# Designing a minibinder for a SUKH-3 domain-containing protein

The target is a SUKH-3 domain-containing protein from Paenibacillaceae.

Target sequence: MSKETLKILRDSGWYEGRSIDIKEIEENLERLGYIVFPEVKNFLKEFGNLVIEDSINDETHNTSIRFTNYDNCGSFKSEEKYAGESLVPVGMIDSGYLVLFVSESGKVYCSTGKLGDNSIEAWENLISGGGGKPWGNF

Starting binder sequence: PSAEELIELAEFYIEIKKLLKEAPRPFKSKIGIRNSRDFIAYVKKNLDKFSDKEREELEKKIDELEKVIDEVLNN

All structures and binding effects described here are computed rather than measured, so experiments might show something different.

## Trial 1: Y13Q

Y13Q, in the binder's first helix, is predicted to diminish binding. The tyrosine lies against the target's T112 and W135 and hydrogen bonds to the backbone of both. With glutamine, no reliable binding arrangement emerges, which suggests that a flexible amide cannot replace this ring and its hydroxyl. The starting sequence remains the working design.

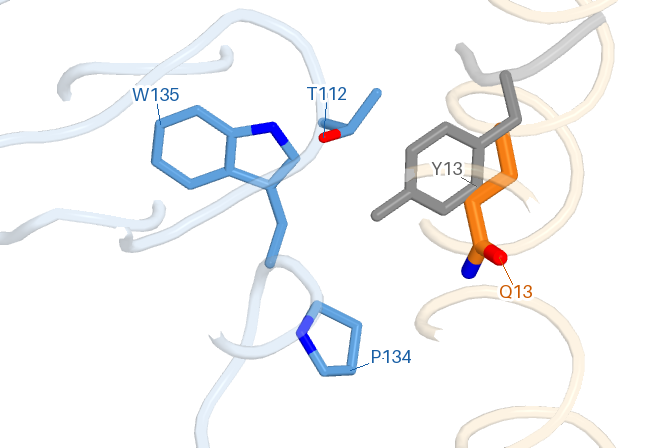
Y13Q near the target's T112, P134 and W135, with the old side chain gray, the new one orange and target residues blue. Dashes in these pictures mark polar contacts in a single prediction; a bond that most other predictions lack is treated as absent in the text.

## Trial 2: K30A

K30A, in the second helix, leaves predicted binding about the same and is not kept. Lysine rests against the target's I56, whereas alanine only grazes its N62. The long side chain apparently contributes little.

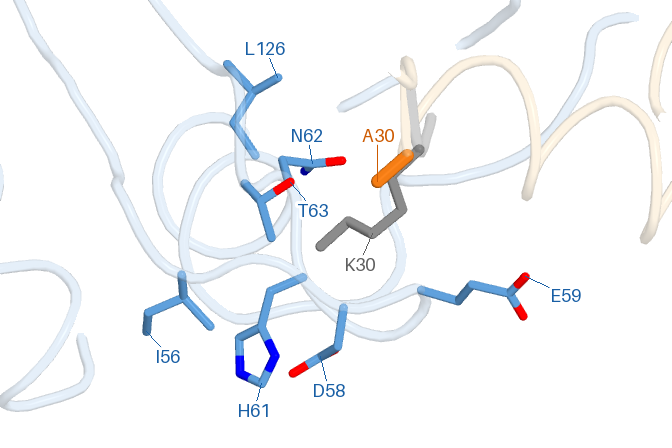
K30A with target residues including I56 and N62.

## Trial 3: L19F

With L19F in the first helix, the binder is expected to bind much as before. Leucine only brushes the target's Y97, and the larger phenylalanine finds no lasting partner, so the position seems peripheral. Leucine stays.

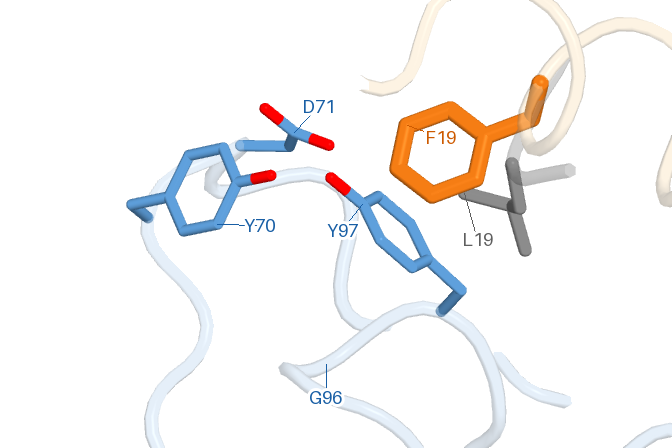
L19F beside the target's G96 and Y97.

## Trial 4: K30R

K30R makes no appreciable difference to predicted binding. In place of lysine's contact with the target's I56, arginine forms a salt bridge with D54, lies against H61 and hydrogen bonds to the backbone of L126 and I127. These interactions may only repay the cost of immobilizing a long side chain and stripping away its water. The working design is unchanged.

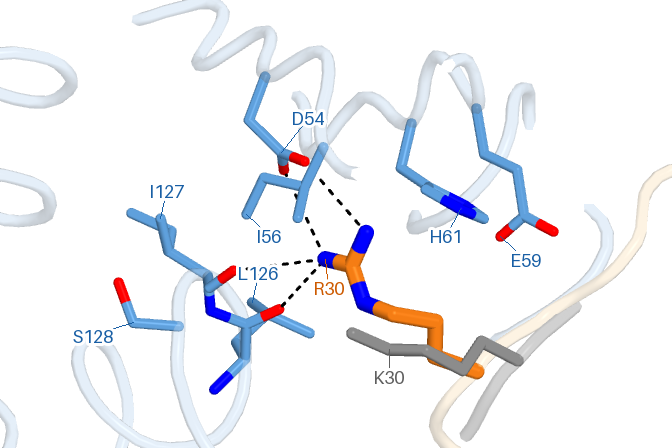
K30R among the target's D54, I56, H61, L126 and I127.

## Trial 5: E8I

The first-helix mutation E8I is expected to give a weaker binder and is dropped. Glutamate forms a salt bridge with the target's K81, while isoleucine just reaches its Y82. The binder's I16 also gains a contact with the target's S111. The lost bridge need not be the cause: a branched, hydrophobic side chain may simply suit this polar spot poorly.

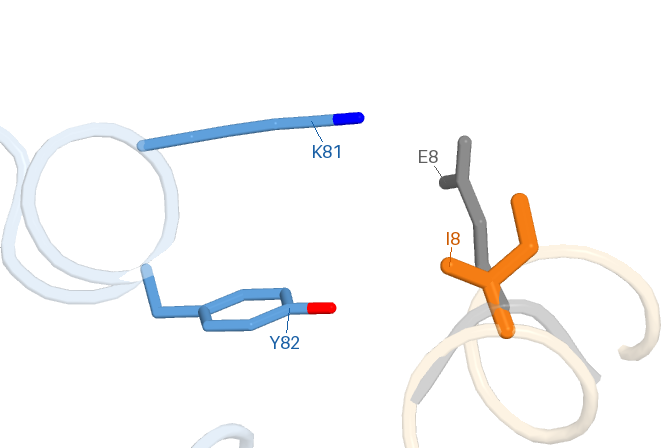
E8I next to the target's K81 and Y82.

## Trial 6: F39K

F39K, in the second helix, is predicted to diminish binding sharply. Phenylalanine sits against the target's P134, a favorable pairing of aromatic and proline rings. With lysine, the binder cannot be placed with confidence, probably because a charge now occupies a nonpolar site. Phenylalanine is retained.

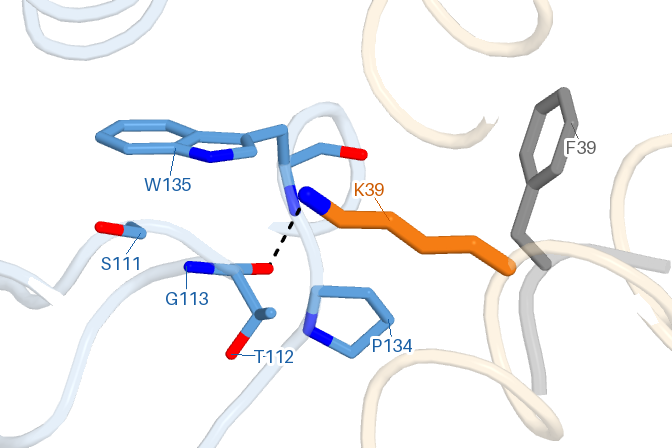
F39K with the target's T112, P134 and W135.

## Trial 7: Y13F

A weaker binder is expected from Y13F, so tyrosine stays. Phenylalanine still meets the target's T112, but loses the packing with W135 and both hydrogen bonds to the target backbone. Since the mutation removes only a hydroxyl, that group likely anchors the ring. Taken with Y13Q, this suggests that neither polarity nor aromatic bulk is enough alone.

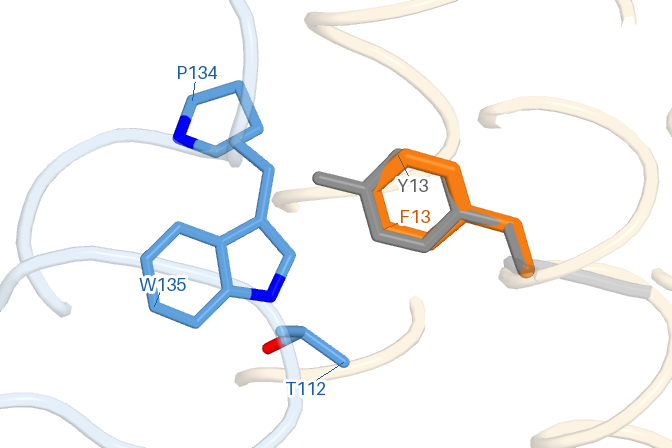
Y13F near the target's T112, P134 and W135.

## Trial 8: Y42N

Y42N, in the second helix, is predicted to boost binding, and this variant becomes the working design. Asparagine touches the target's F138 just as tyrosine does, and the binder's N46 and F50 now join it there. The binder's K30 loses its contact with the target's I56. A plausible reading is that the smaller side chain makes room for F138 to settle against more of the binder.

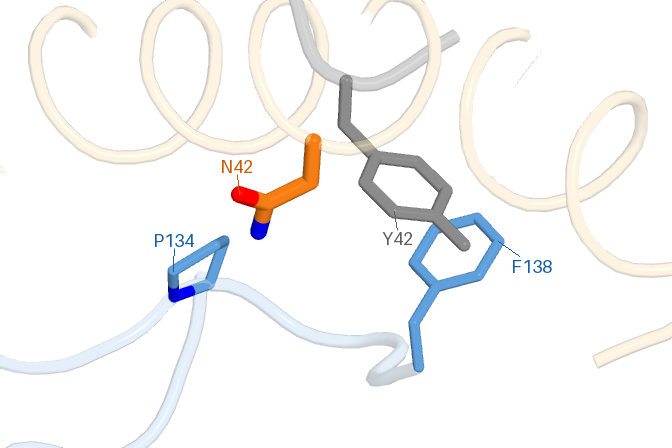
Y42N beside the target's P134 and F138.

## Trial 9: F12V, F27L, K30Y and F50L

Together, F12V, F27L, K30Y and F50L are expected to make a much weaker binder, and none is kept. In the first helix, F12 spans the target's S78, E79, Y82 and W135, whereas valine merely skims S111. In the loops, L27 keeps the target's Y97 but loses D94, and L50 lets go of F138. Y30, like the lysine before it, makes only faint contacts.

Elsewhere the binder's P1, E5 and E8 gain contacts with the target's G136, K81 and Y82, respectively, while its I16 leaves T112. The loss of aromatic packing is a likely cause, but no single mutation can be blamed.

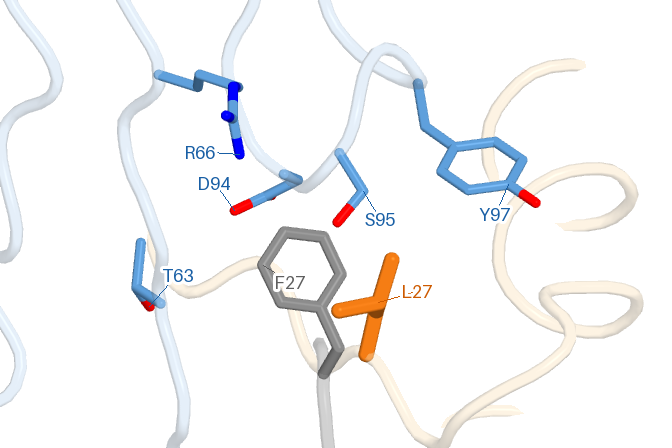
F27L with target residues including D94, S95 and Y97.

## Trial 10: E8K

Predicted binding holds about steady with E8K, which is not adopted. The salt bridge to the target's K81 disappears, lysine finds no regular partner, and the binder's I16 slips off the target's T112. The bridge therefore seems dispensable. The contrast with E8I may reflect lysine's greater ease in water or in a helix.

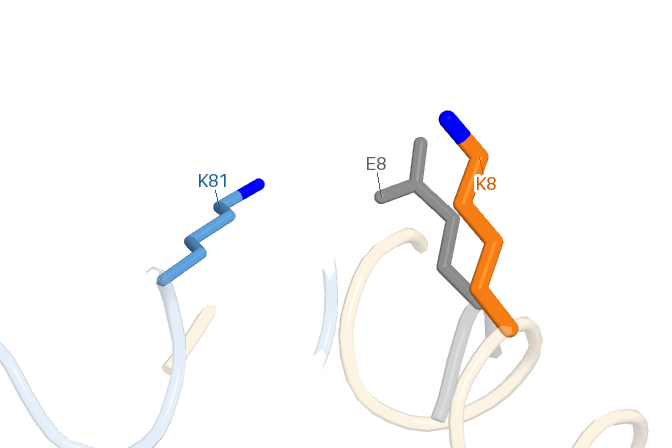
E8K opposite the target's K81.

## Trial 11: P26Y

P26Y, in the loop between the first two helices, is predicted to diminish binding greatly and is discarded. Proline brushes the target's T60, and tyrosine does little more at E59. The binder's K30 and I31 gain backbone hydrogen bonds to the target's D94, which I31 also packs against, while F50 loses the target's F138. These changes do not readily explain so large a drop; proline's rigidity may help shape the loop.

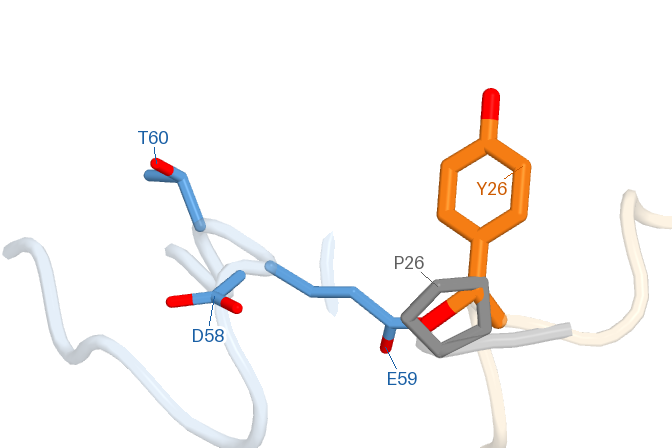
P26Y near the target's D58, E59 and T60.

## Trial 12: S29Y

With S29Y in the same loop, the binder is expected to be weaker. Serine lightly touches the target's D94 and L98, and tyrosine is similarly loose against H61 and D94. The binder's F50 again loses the target's F138. The ring adds bulk without firm packing and may disturb how the binder sits, so serine remains.

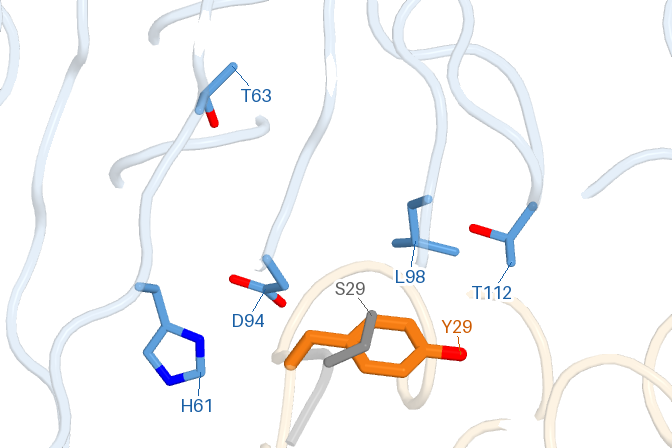
S29Y among the target's H61, D94 and L98.

## Trial 13: Y13H, A23I, R25F and D38L

The combination of Y13H, A23I, R25F and D38L is predicted to diminish binding severely and is set aside. Histidine only grazes the target's T112, giving up the tyrosine's hydrogen bonds and its packing with W135. In the loop, I23 still meets the target's Y97, and position 25 remains free of steady contact. In the second helix, L38 still rests on the target's P134.

The binder's N46 and F50 release the target's F138 as F39 takes it up, and its R34 gains a hydrogen bond to the target's G132 backbone. Earlier trials make Y13H the leading suspect, though its effect is not isolated.

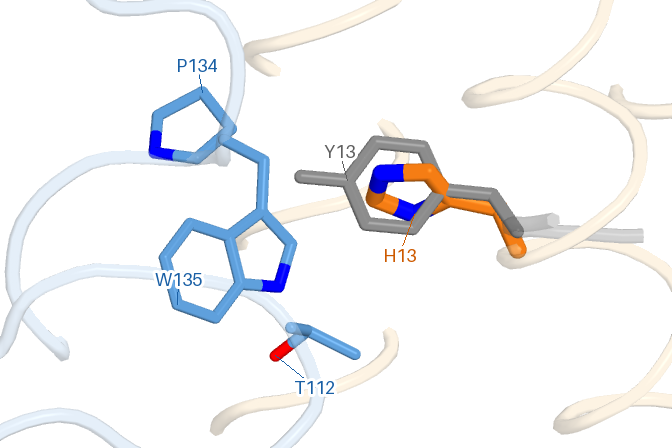
Y13H with the target's T112, P134 and W135.

## Trial 14: D38A

D38A has little effect on predicted binding and is not carried forward. Alanine touches the target's P134 just as aspartate does, suggesting that this nonpolar contact has no need of the carboxylate.

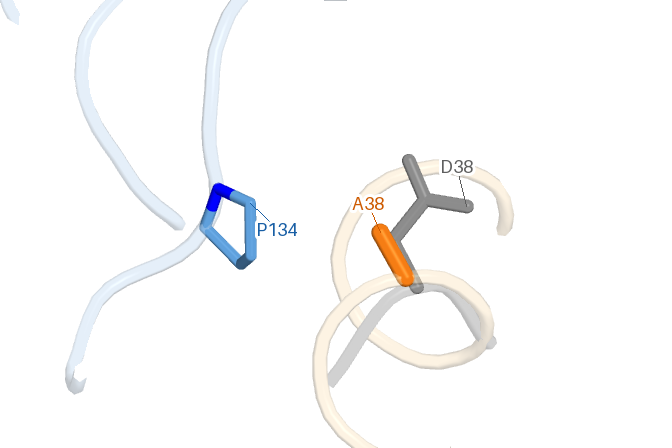
D38A beside the target's P134.

## Trial 15: N46G

N46G, in the second helix, is expected to yield a weaker binder. Without a side chain, the position loses the target's F138, as does the binder's F50, although F39 gains that contact. Reduced packing and glycine's tendency to loosen helices could both contribute. Asparagine stays.

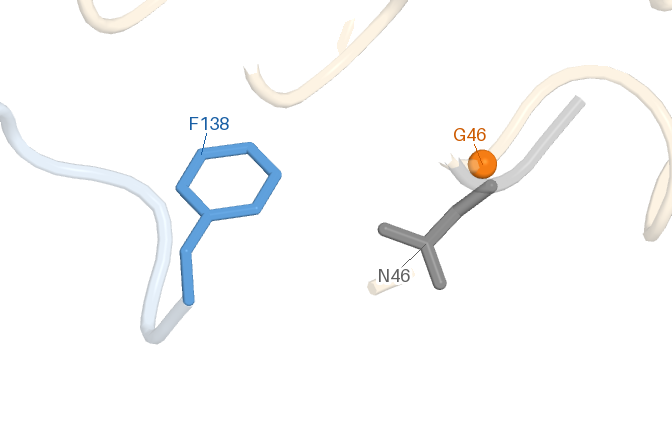
N46G next to the target's F138.

## Trial 16: N35H

N35H, also in the second helix, is predicted to boost binding and joins Y42N in the working design. Asparagine hydrogen bonds to both the backbone and side chain of the target's T112, and packs against T112 and P134. Histidine preserves all of this, adding a hydrogen bond to the target's G131 backbone and packing with G113. Its flat, polar ring probably fills the site better while still satisfying the polar groups there.

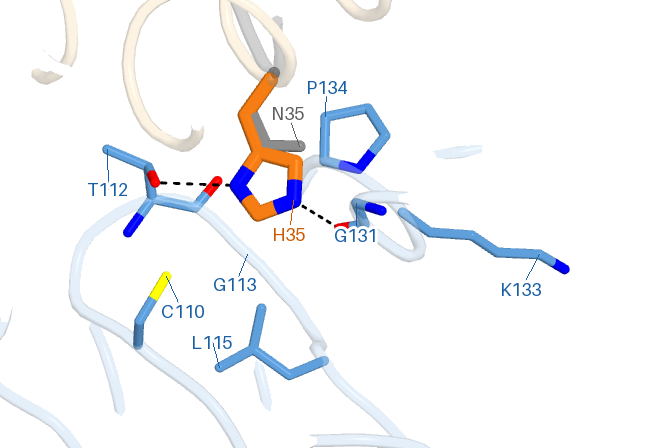
N35H among the target's T112, G113, G131 and P134.

## Trial 17: E8D, L9I, F27D and I62V

A stronger binder is expected from E8D, L9I, F27D and I62V together, and all four enter the working design. The shorter D8 keeps the salt bridge with the target's K81 and adds a hydrogen bond and packing with Y82. I9 covers the target's Y82 and W135, as leucine does. D27 gives up phenylalanine's contacts with the target's D94, S95 and Y97, while position 62, in the third helix, stays clear of the target.

The binder's R25 gains a backbone hydrogen bond to the target's Y97, and S29 settles against D94 and Y97. Meanwhile, the binder's I16 loses the target's T112, and I31 loses L115 and G131. The new contacts at Y82 or the rearranged loop could explain the gain, but credit belongs to the set.

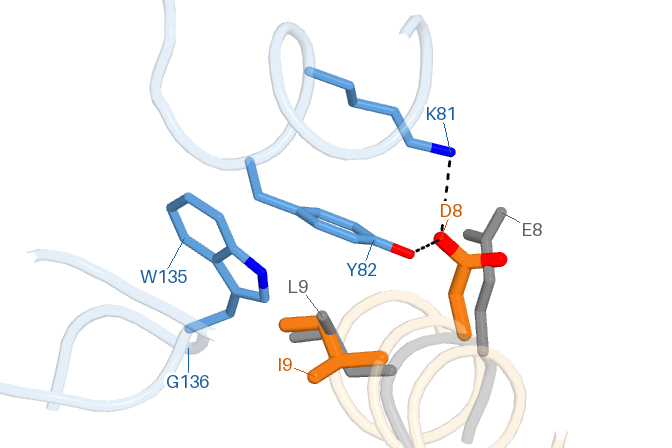
L9I and E8D with the target's K81, Y82 and W135.

## Trial 18: G32R

G32R, early in the second helix, is predicted to diminish binding and is not kept. Glycine hydrogen bonds through its backbone to the target's D94. Arginine replaces this with a salt bridge and packs against D94 and L98, and the binder's I31 regains the target's G131. However, the binder's S29 loses its hydrogen bond and packing with D94, and R25 loses its bond to Y97. The large side chain seems to disrupt a close fit that is worth more than the new charge pair.

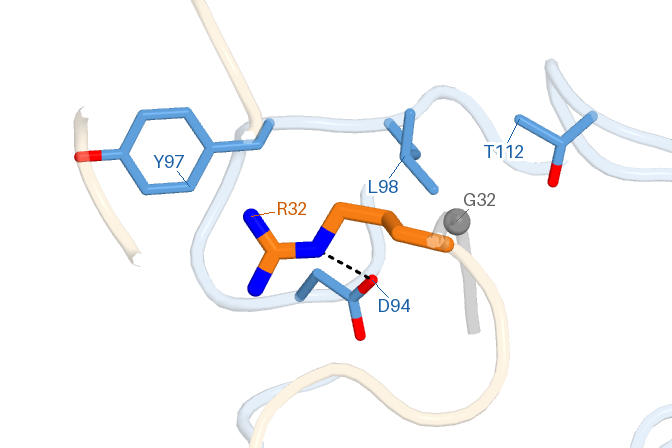
G32R near the target's D94, Y97 and L98.

## The final design

The best design carries E8D, L9I, F27D, N35H, Y42N and I62V. It is expected to be a much stronger binder than the starting sequence, and its interface is modelled with confidence.

Final binder sequence: PSAEELIDIAEFYIEIKKLLKEAPRPDKSKIGIRHSRDFIANVKKNLDKFSDKEREELEKKVDELEKVIDEVLNN

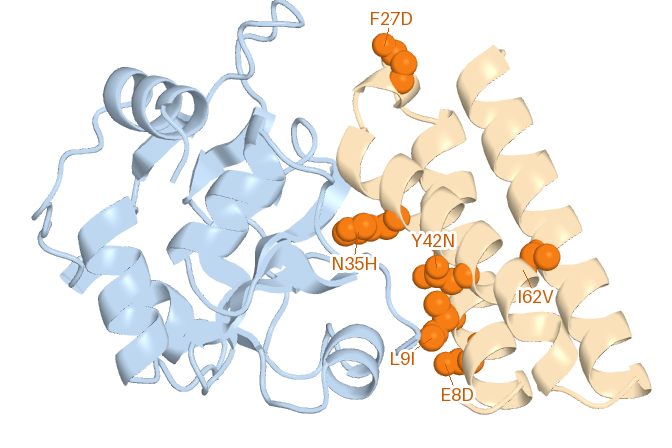
The final complex, with the target pale blue, the binder pale orange and side chains that differ from the start as orange spheres.

## What this target wants from a binder

Around the target's T112, P134 and W135, the predictions favor rings that combine packing with well-placed hydrogen bonds: tyrosine at binder position 13 and histidine at 35. They also favor phenylalanine over a charged lysine at 39, against P134. At the target's F138, asparagine at 42 is preferred to bulky tyrosine, and position 46 does better with asparagine than with glycine.

Against the target's Y82, the best design uses nonpolar I9 and F12, with D8 reaching the adjacent K81, although these residues are tested only in groups. Position 8 tolerates either charge but disfavors isoleucine.

At the target's D94, the predictions favor small binder residues, S29 and G32, which seem to let the backbone of positions 30 to 32 approach and hydrogen bond. Proline is preferred nearby at 26, while positions 19, 30 and 38 tolerate some change. On these predictions, a designer should avoid replacing Y13, putting lysine at 39, or crowding the loop and the start of the second helix, even for the sake of a new salt bridge.